# Editing a minibinder against Cmr5 from Aquificaceae

A tyrosine, flanked along its helix by a leucine and a methionine, marks a largely nonpolar surface of the Aquificaceae type III-B CRISPR protein Cmr5. This surface was the target of a 63-residue helical minibinder. All structures and binding effects below were computed, and none was measured.

Target sequence: MRMKEQIRAGKAYSFVEEVKNTKDSIEGKYKSLAKRLPQMITQNGLLSTLSFLKSKGKGEHELLLKHICEYLAEELSLEKKDCKYLIKELLNMNLERYMFISQEAIYFAIWLKRIAEGELEDDTP

Starting binder: MKISEEELDNVILKAWLYYGINKSLESVKEELNKEGYPLTVDEVKEYIAEAQEEWQRYFAHFS

This is the structural model for those sequences.
Amino acid sequence: MRMKEQIRAGKAYSFVEEVKNTKDSIEGKYKSLAKRLPQMITQNGLLSTLSFLKSKGKGEHELLLKHICEYLAEELSLEKKDCKYLIKELLNMNLERYMFISQEAIYFAIWLKRIAEGELEDDTP
Amino acid sequence: MKISEEELDNVILKAWLYYGINKSLESVKEELNKEGYPLTVDEVKEYIAEAQEEWQRYFAHFS
């Protein structure tokens, strides 16, 4: 396993553990959203996906947005880890850098989906 | 105005990124004009389509 894959998996486990311990019981909704995240990014682009999650403002959307933004801000070594700052950084990237960080986001999203599928409970009727 | 191919690629990308936030061709046009790129709405629309095509070529293998 490559060193980056271990980092991606470790961060994803940490985020999923946070979801399991959330008092709002959004576990099933977060799982459902995380399962769609890789496809959302590959079909609509990274920035559009982040903007969509931000516009929804619901608990699971907000939490998933927080997790992606934190991961990507760490990958970019940004001083601030909030999504507003990350979006500003993305808007000012050249093509090469944007494609690189977008690939990193997709790889992370795939790990997050896998771990959410294995660790989180579905919604009950 | 003459710009490098690399700078043109970046403007094309930025049109798409602004559209992802604003969802308004007119707003995208205004932002790019402020940055020194006097594009029409039709040109903005073409740039967004081109950026989306480039994205799909780059990430098709994830589908």

In the starting model, binder helix 1 lay against target L47, L91, L95 and that tyrosine, Y98. Binder helix 3 presented W55, Y58, F59 and F62 to the surface around target T42 and from Y98 to I110. Each variant was compared with the parent sequence, meaning the best design up to that point. All edits were in the binder.

## 1. L17Y

The L17Y variant was predicted to bind far worse than the parent sequence. Binder L17 had rested against target L47, L91 and Y98. The tyrosine kept L47 and L91 and reached S51 and I87, but left Y98, while contacts of binder N10 and Y18 were rearranged or lost. The larger ring probably fitted poorly in the space the leucine had filled.

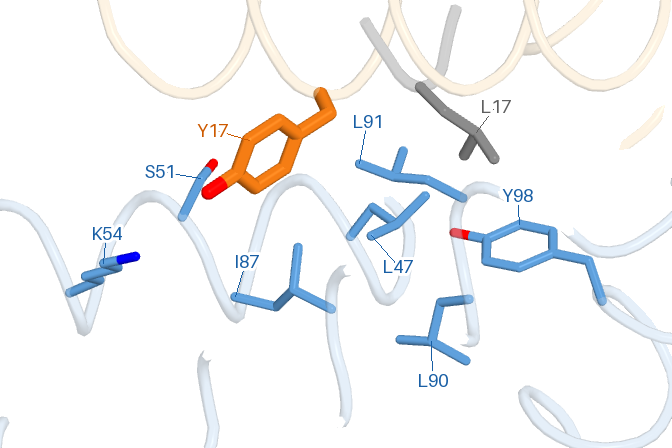
L17Y, with the old side chain in gray, the new one in orange, and target residues including L47, L91 and Y98 in blue. Dashes in these pictures mark polar contacts in a single prediction; the discussion ignores those that don't recur across predictions.

## 2. L13D

Binder L13 was changed to aspartate, and the computed outcome was a steep decline in binding. The leucine had lain against target L95 and Y98, whereas the variant could not be placed reliably. Burying a carboxylate against nonpolar groups is costly, which may account for the loss.

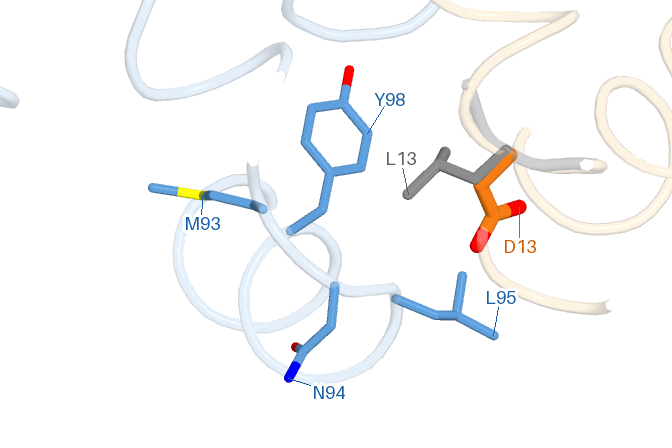
L13D laid onto the parent's pose, near target M93, N94, L95 and Y98.

## 3. L17T and F59V

Relative to the parent sequence, L17T with F59V was expected to bind worse. Binder T17 retained only target L47. Binder F59 had spanned target M99, S102, Q103 and I106, but valine met T42 instead, and the binder shifted on the target. Both edits reduced nonpolar surface, and their effects could not be separated.

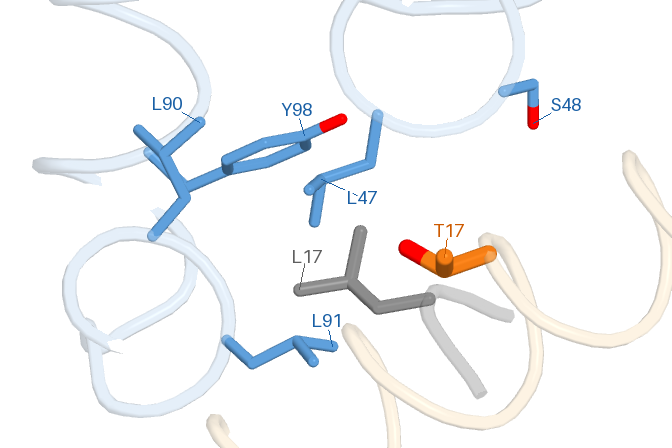
L17T beside target L47, L91 and Y98.

## 4. L13G

L13G sharply lowered predicted affinity. Glycine removed the side chain that had met target L95 and Y98, and no dependable binding arrangement emerged. Since this edit added no charge, the lost leucine itself seemed to matter, although glycine can also destabilize a helix.

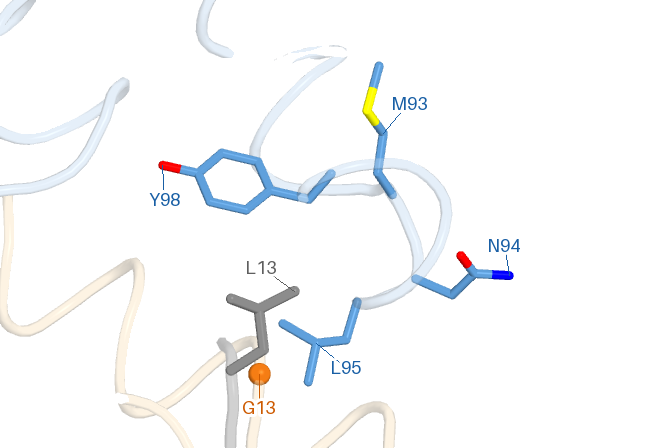
L13G beside target N94, L95 and Y98.

## 5. D9N and G20A

Modelled binding moved upward after D9N and G20A. Binder G20 had only grazed target S48 and S51, whereas alanine settled against L47 and S48, and its backbone formed a hydrogen bond with S51. Binder residue 9 lost its charge and sat more loosely against target L95, and binder I21 lost target L91.

An added methyl group can both fill a small gap and stabilize a helix, making G20A a plausible source of the gain, but neither edit was tested alone. Both were carried into the new parent sequence.

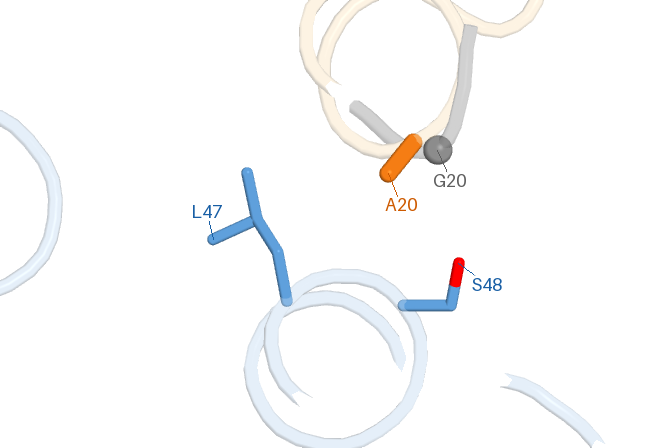
G20A beside target L47 and S48.

## 6. K14N and L17M

The K14N and L17M variant was predicted to bind much more weakly. Binder residue 14 stayed marginal, brushing target L91. Methionine at binder position 17 kept all of the leucine's partners and added target L90, while binder N10 lost target N94. These contacts did not explain so large a drop, and neither edit could be singled out.

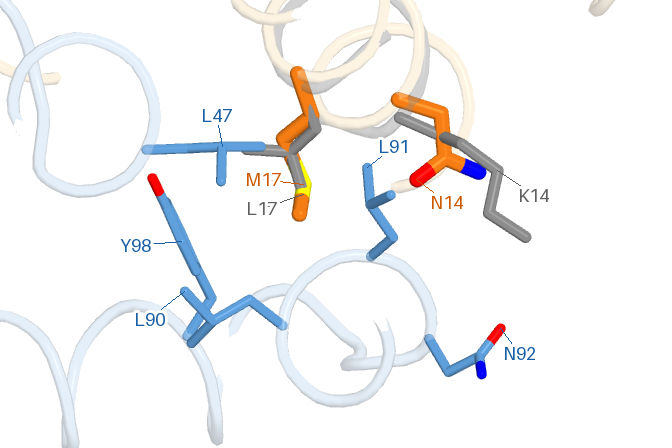
L17M and K14N near target L47, L90, L91, N92 and Y98.

## 7. A20M and F59N

A20M and F59N were introduced together, and the computed result was a large loss of binding. The complex could no longer be modelled with confidence. Methionine may have crowded the space binder A20 occupied beside target L47 and S48, while asparagine lacked the ring that had covered target M99 and I106. Either could have been responsible.

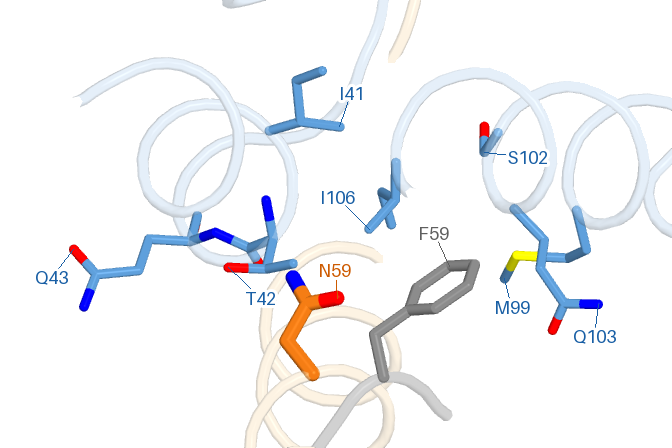
F59N laid onto the parent's pose, near target T42, M99, S102, Q103 and I106.

## 8. W55T

Compared with the parent sequence, W55T was expected to bind far worse. Binder W55 had contacted target I41, G45, Y98, M99 and S102 and made a hydrogen bond to the backbone of T42. With threonine, the binder's placement became uncertain. So short a side chain presumably could neither fill the tryptophan's space nor reach that backbone.

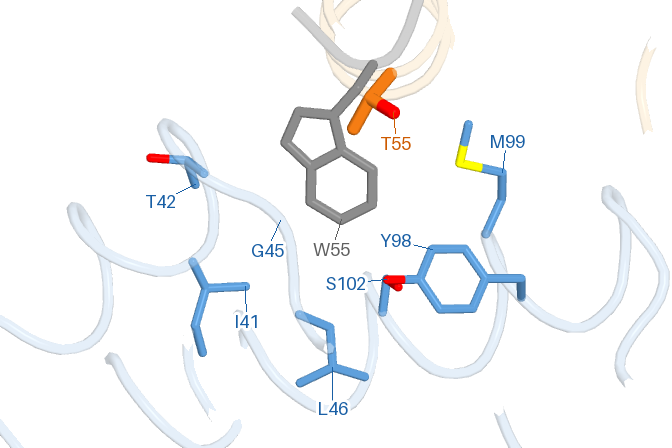
W55T laid onto the parent's pose, among target I41, T42, G45, Y98, M99 and S102.

## 9. L13Y

L13Y greatly reduced predicted affinity. The tyrosine kept target L95 but lost Y98. Nearby, binder N10 lost its hydrogen bond to the target L95 backbone, and binder L17 lost target L91, though new contacts formed elsewhere. With the aspartate and glycine results, this suggested that position 13 needed the size and shape of leucine.

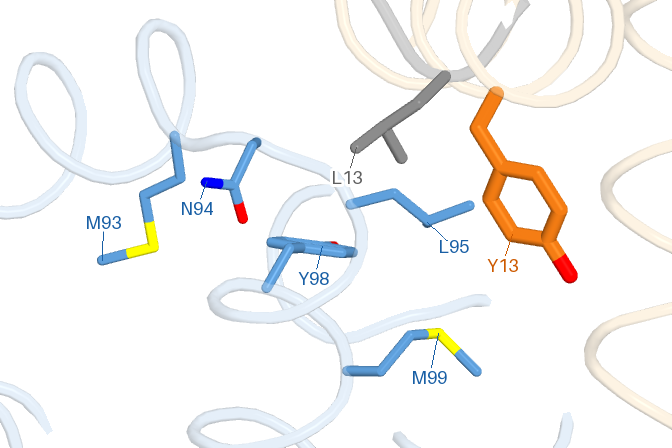
L13Y beside target N94, L95, Y98 and M99.

## 10. L13F and F59Q

In the model, binding fell steeply after L13F and F59Q. No trustworthy complex was obtained, so the new contacts were unknown. Phenylalanine put another bulky ring at the position facing target L95 and Y98, and glutamine replaced the ring beside target M99 and I106 with a polar group. The result was consistent with L13Y but isolated neither edit.

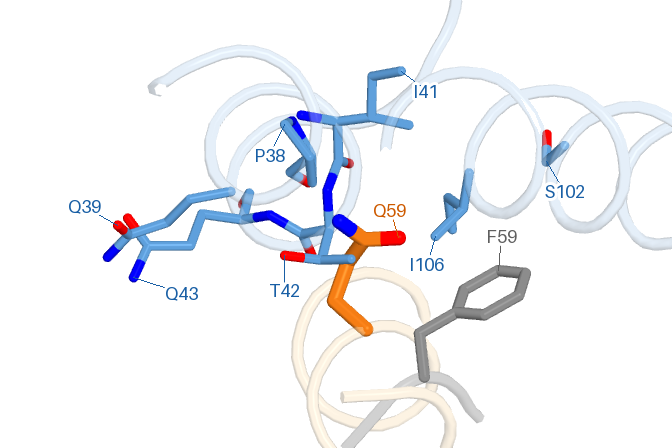
F59Q laid onto the parent's pose, near target T42, Q43, S102 and I106.

## 11. E54I

The E54I variant was predicted to bind better. Binder E54, on helix 3, had made no persistent contact with the target, whereas isoleucine reached target L95, already a partner of binder L13. Replacing a charged group with a hydrocarbon probably extended the nonpolar cover around that leucine. E54I joined D9N and G20A in the parent sequence.

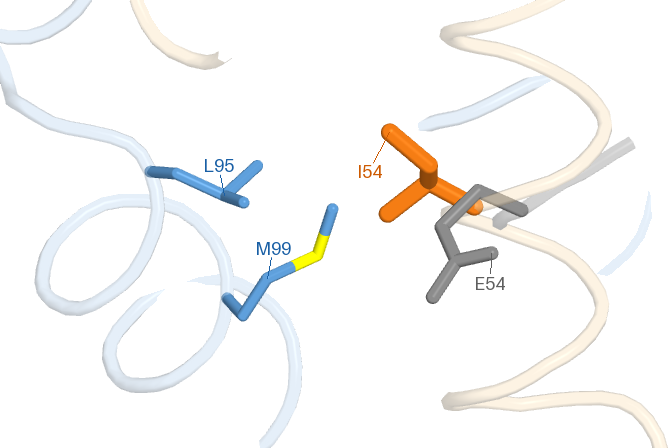
E54I beside target L95 and M99.

## 12. S4T and S63N

S4T and S63N were made in the binder's terminal loops, and computed binding was essentially unchanged. Residue 4 had no lasting target contact before or after. Binder N63 gained a hydrogen bond to target T42, but such a bond at the chain's end, in competition with water, may be worth little. Neither edit was retained.

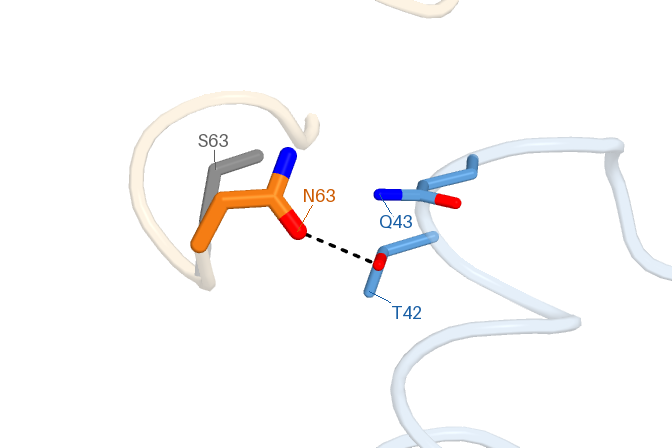
S63N near target T42 and Q43.

## 13. L17N and E35K

Relative to the parent sequence, L17N with E35K was expected to bind far worse. Binder N17 kept target L47 and Y98 and formed a hydrogen bond with Y98, but lost L91. Binder A20 also lost target L47. Residue 35, on binder helix 2, made no regular target contact with either charge. Reduced nonpolar contact was one possible cause, but an indirect effect of the charge reversal could not be excluded.

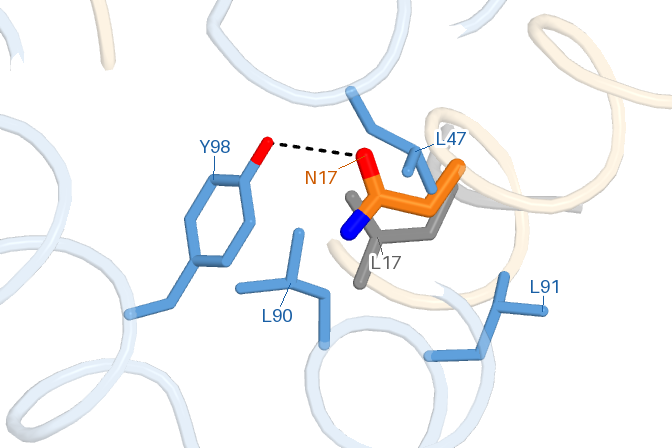
L17N beside target L47, L90, L91 and Y98.

## 14. L13G

L13G, now made in the parent sequence carrying D9N, G20A and E54I, again lowered predicted affinity sharply. This time the complex could be modelled: glycine lost target Y98 and only skimmed L95, and binder N9 also lost its contact with L95. The accumulated edits evidently did not make up for the missing leucine.

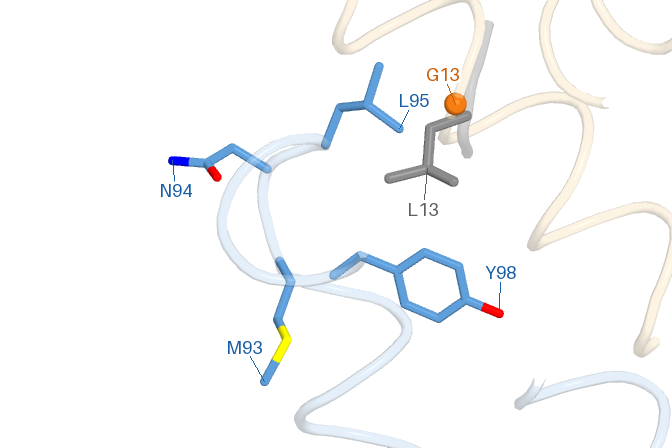
L13G near target M93, N94, L95 and Y98.

## 15. L17I and F59Y

Modelled binding moved far downward after L17I and F59Y. Although both edits were chemically conservative, the variant had no well-defined position on the target. Isoleucine branches closer to the backbone than leucine and may have fitted poorly among target L47, L91 and Y98. Alternatively, the tyrosine hydroxyl may have lacked room near target Q103 and I106.

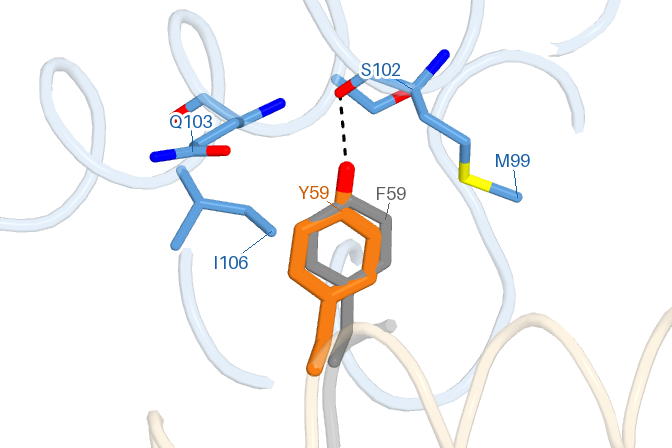
F59Y beside target M99, S102, Q103 and I106.

## 16. Q56W

The Q56W variant was predicted to bind about equally well. In the parent sequence, binder Q56 made only glancing contact with target T42 and Q43, and tryptophan merely brushed Q43. The large ring apparently found no surface to bury itself against, and the edit was not kept.

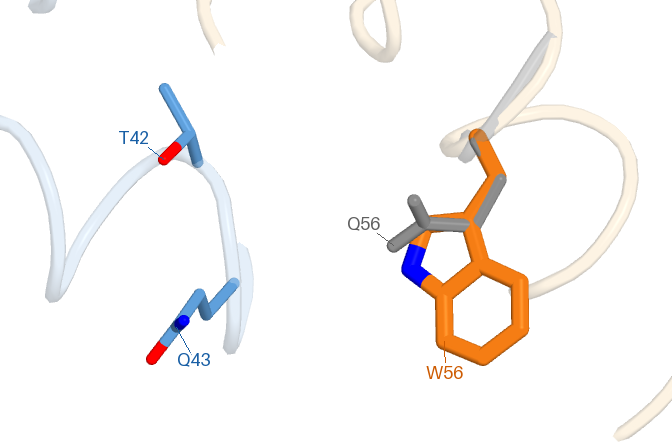
Q56W near target T42 and Q43.

## 17. L17N and S63N

L17N was combined with S63N, and computed binding stayed about the same. Binder N17 again lost target L91 and formed a hydrogen bond with Y98, binder A20 lost target L47, and binder N63 bonded to target T42. The parent sequence was retained.

The contacts did not explain the contrast with variant 13. S63N may have offset a cost of L17N, although it gave no gain in variant 12, or E35K may have caused the earlier drop. Leucine was therefore not strictly required at position 17.

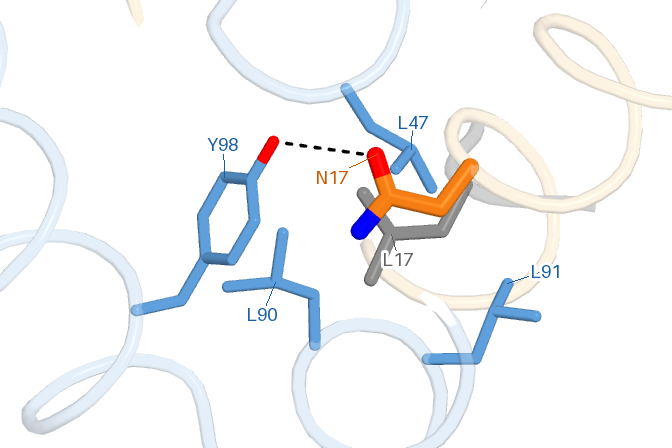
L17N among target L47, L90, L91 and Y98.

## Final design

The best design was variant 11, carrying D9N, G20A and E54I. It was predicted to bind far better than the starting binder, with a confidently modelled interface.

Final binder: MKISEEELNNVILKAWLYYAINKSLESVKEELNKEGYPLTVDEVKEYIAEAQEIWQRYFAHFS

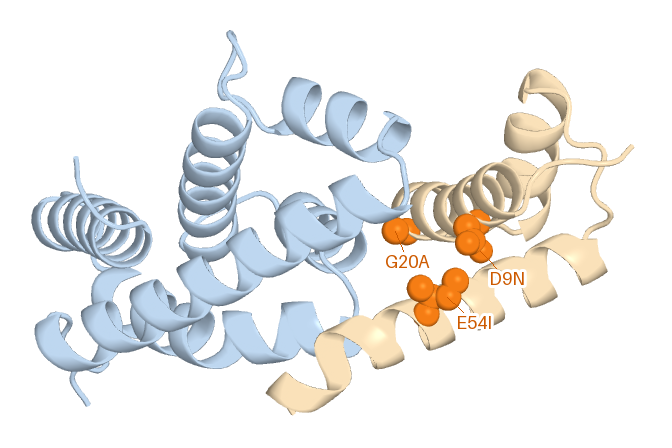
The final complex, with the target in pale blue, the binder in pale orange, and side chains that differ from the start as orange spheres.

## What the predictions favor

The predictions favored close-fitting nonpolar side chains around target L95 and Y98. Binder position 13 called for leucine, since charged, absent and aromatic side chains all fared far worse. Position 55 favored tryptophan, which combined broad contact with a hydrogen bond to the target T42 backbone. At position 17, facing target L47, L91 and Y98, leucine was the safest choice: tyrosine was strongly disfavored, and asparagine was tolerated in only one pairing. Phenylalanine appeared preferable at position 59, though it was never edited alone. Binder Y58 and F62 also covered the target but went untested.

The predicted gains came from isoleucine at binder position 54, against target L95, and from alanine at 20, against target L47 and S48, paired with asparagine at 9. Extra bulk at position 56 and a hydrogen bond from position 63 offered no evident benefit. The changes to avoid were shrinking binder L13 or W55, placing a charge at position 13, and forcing aromatic rings into positions 13 and 17.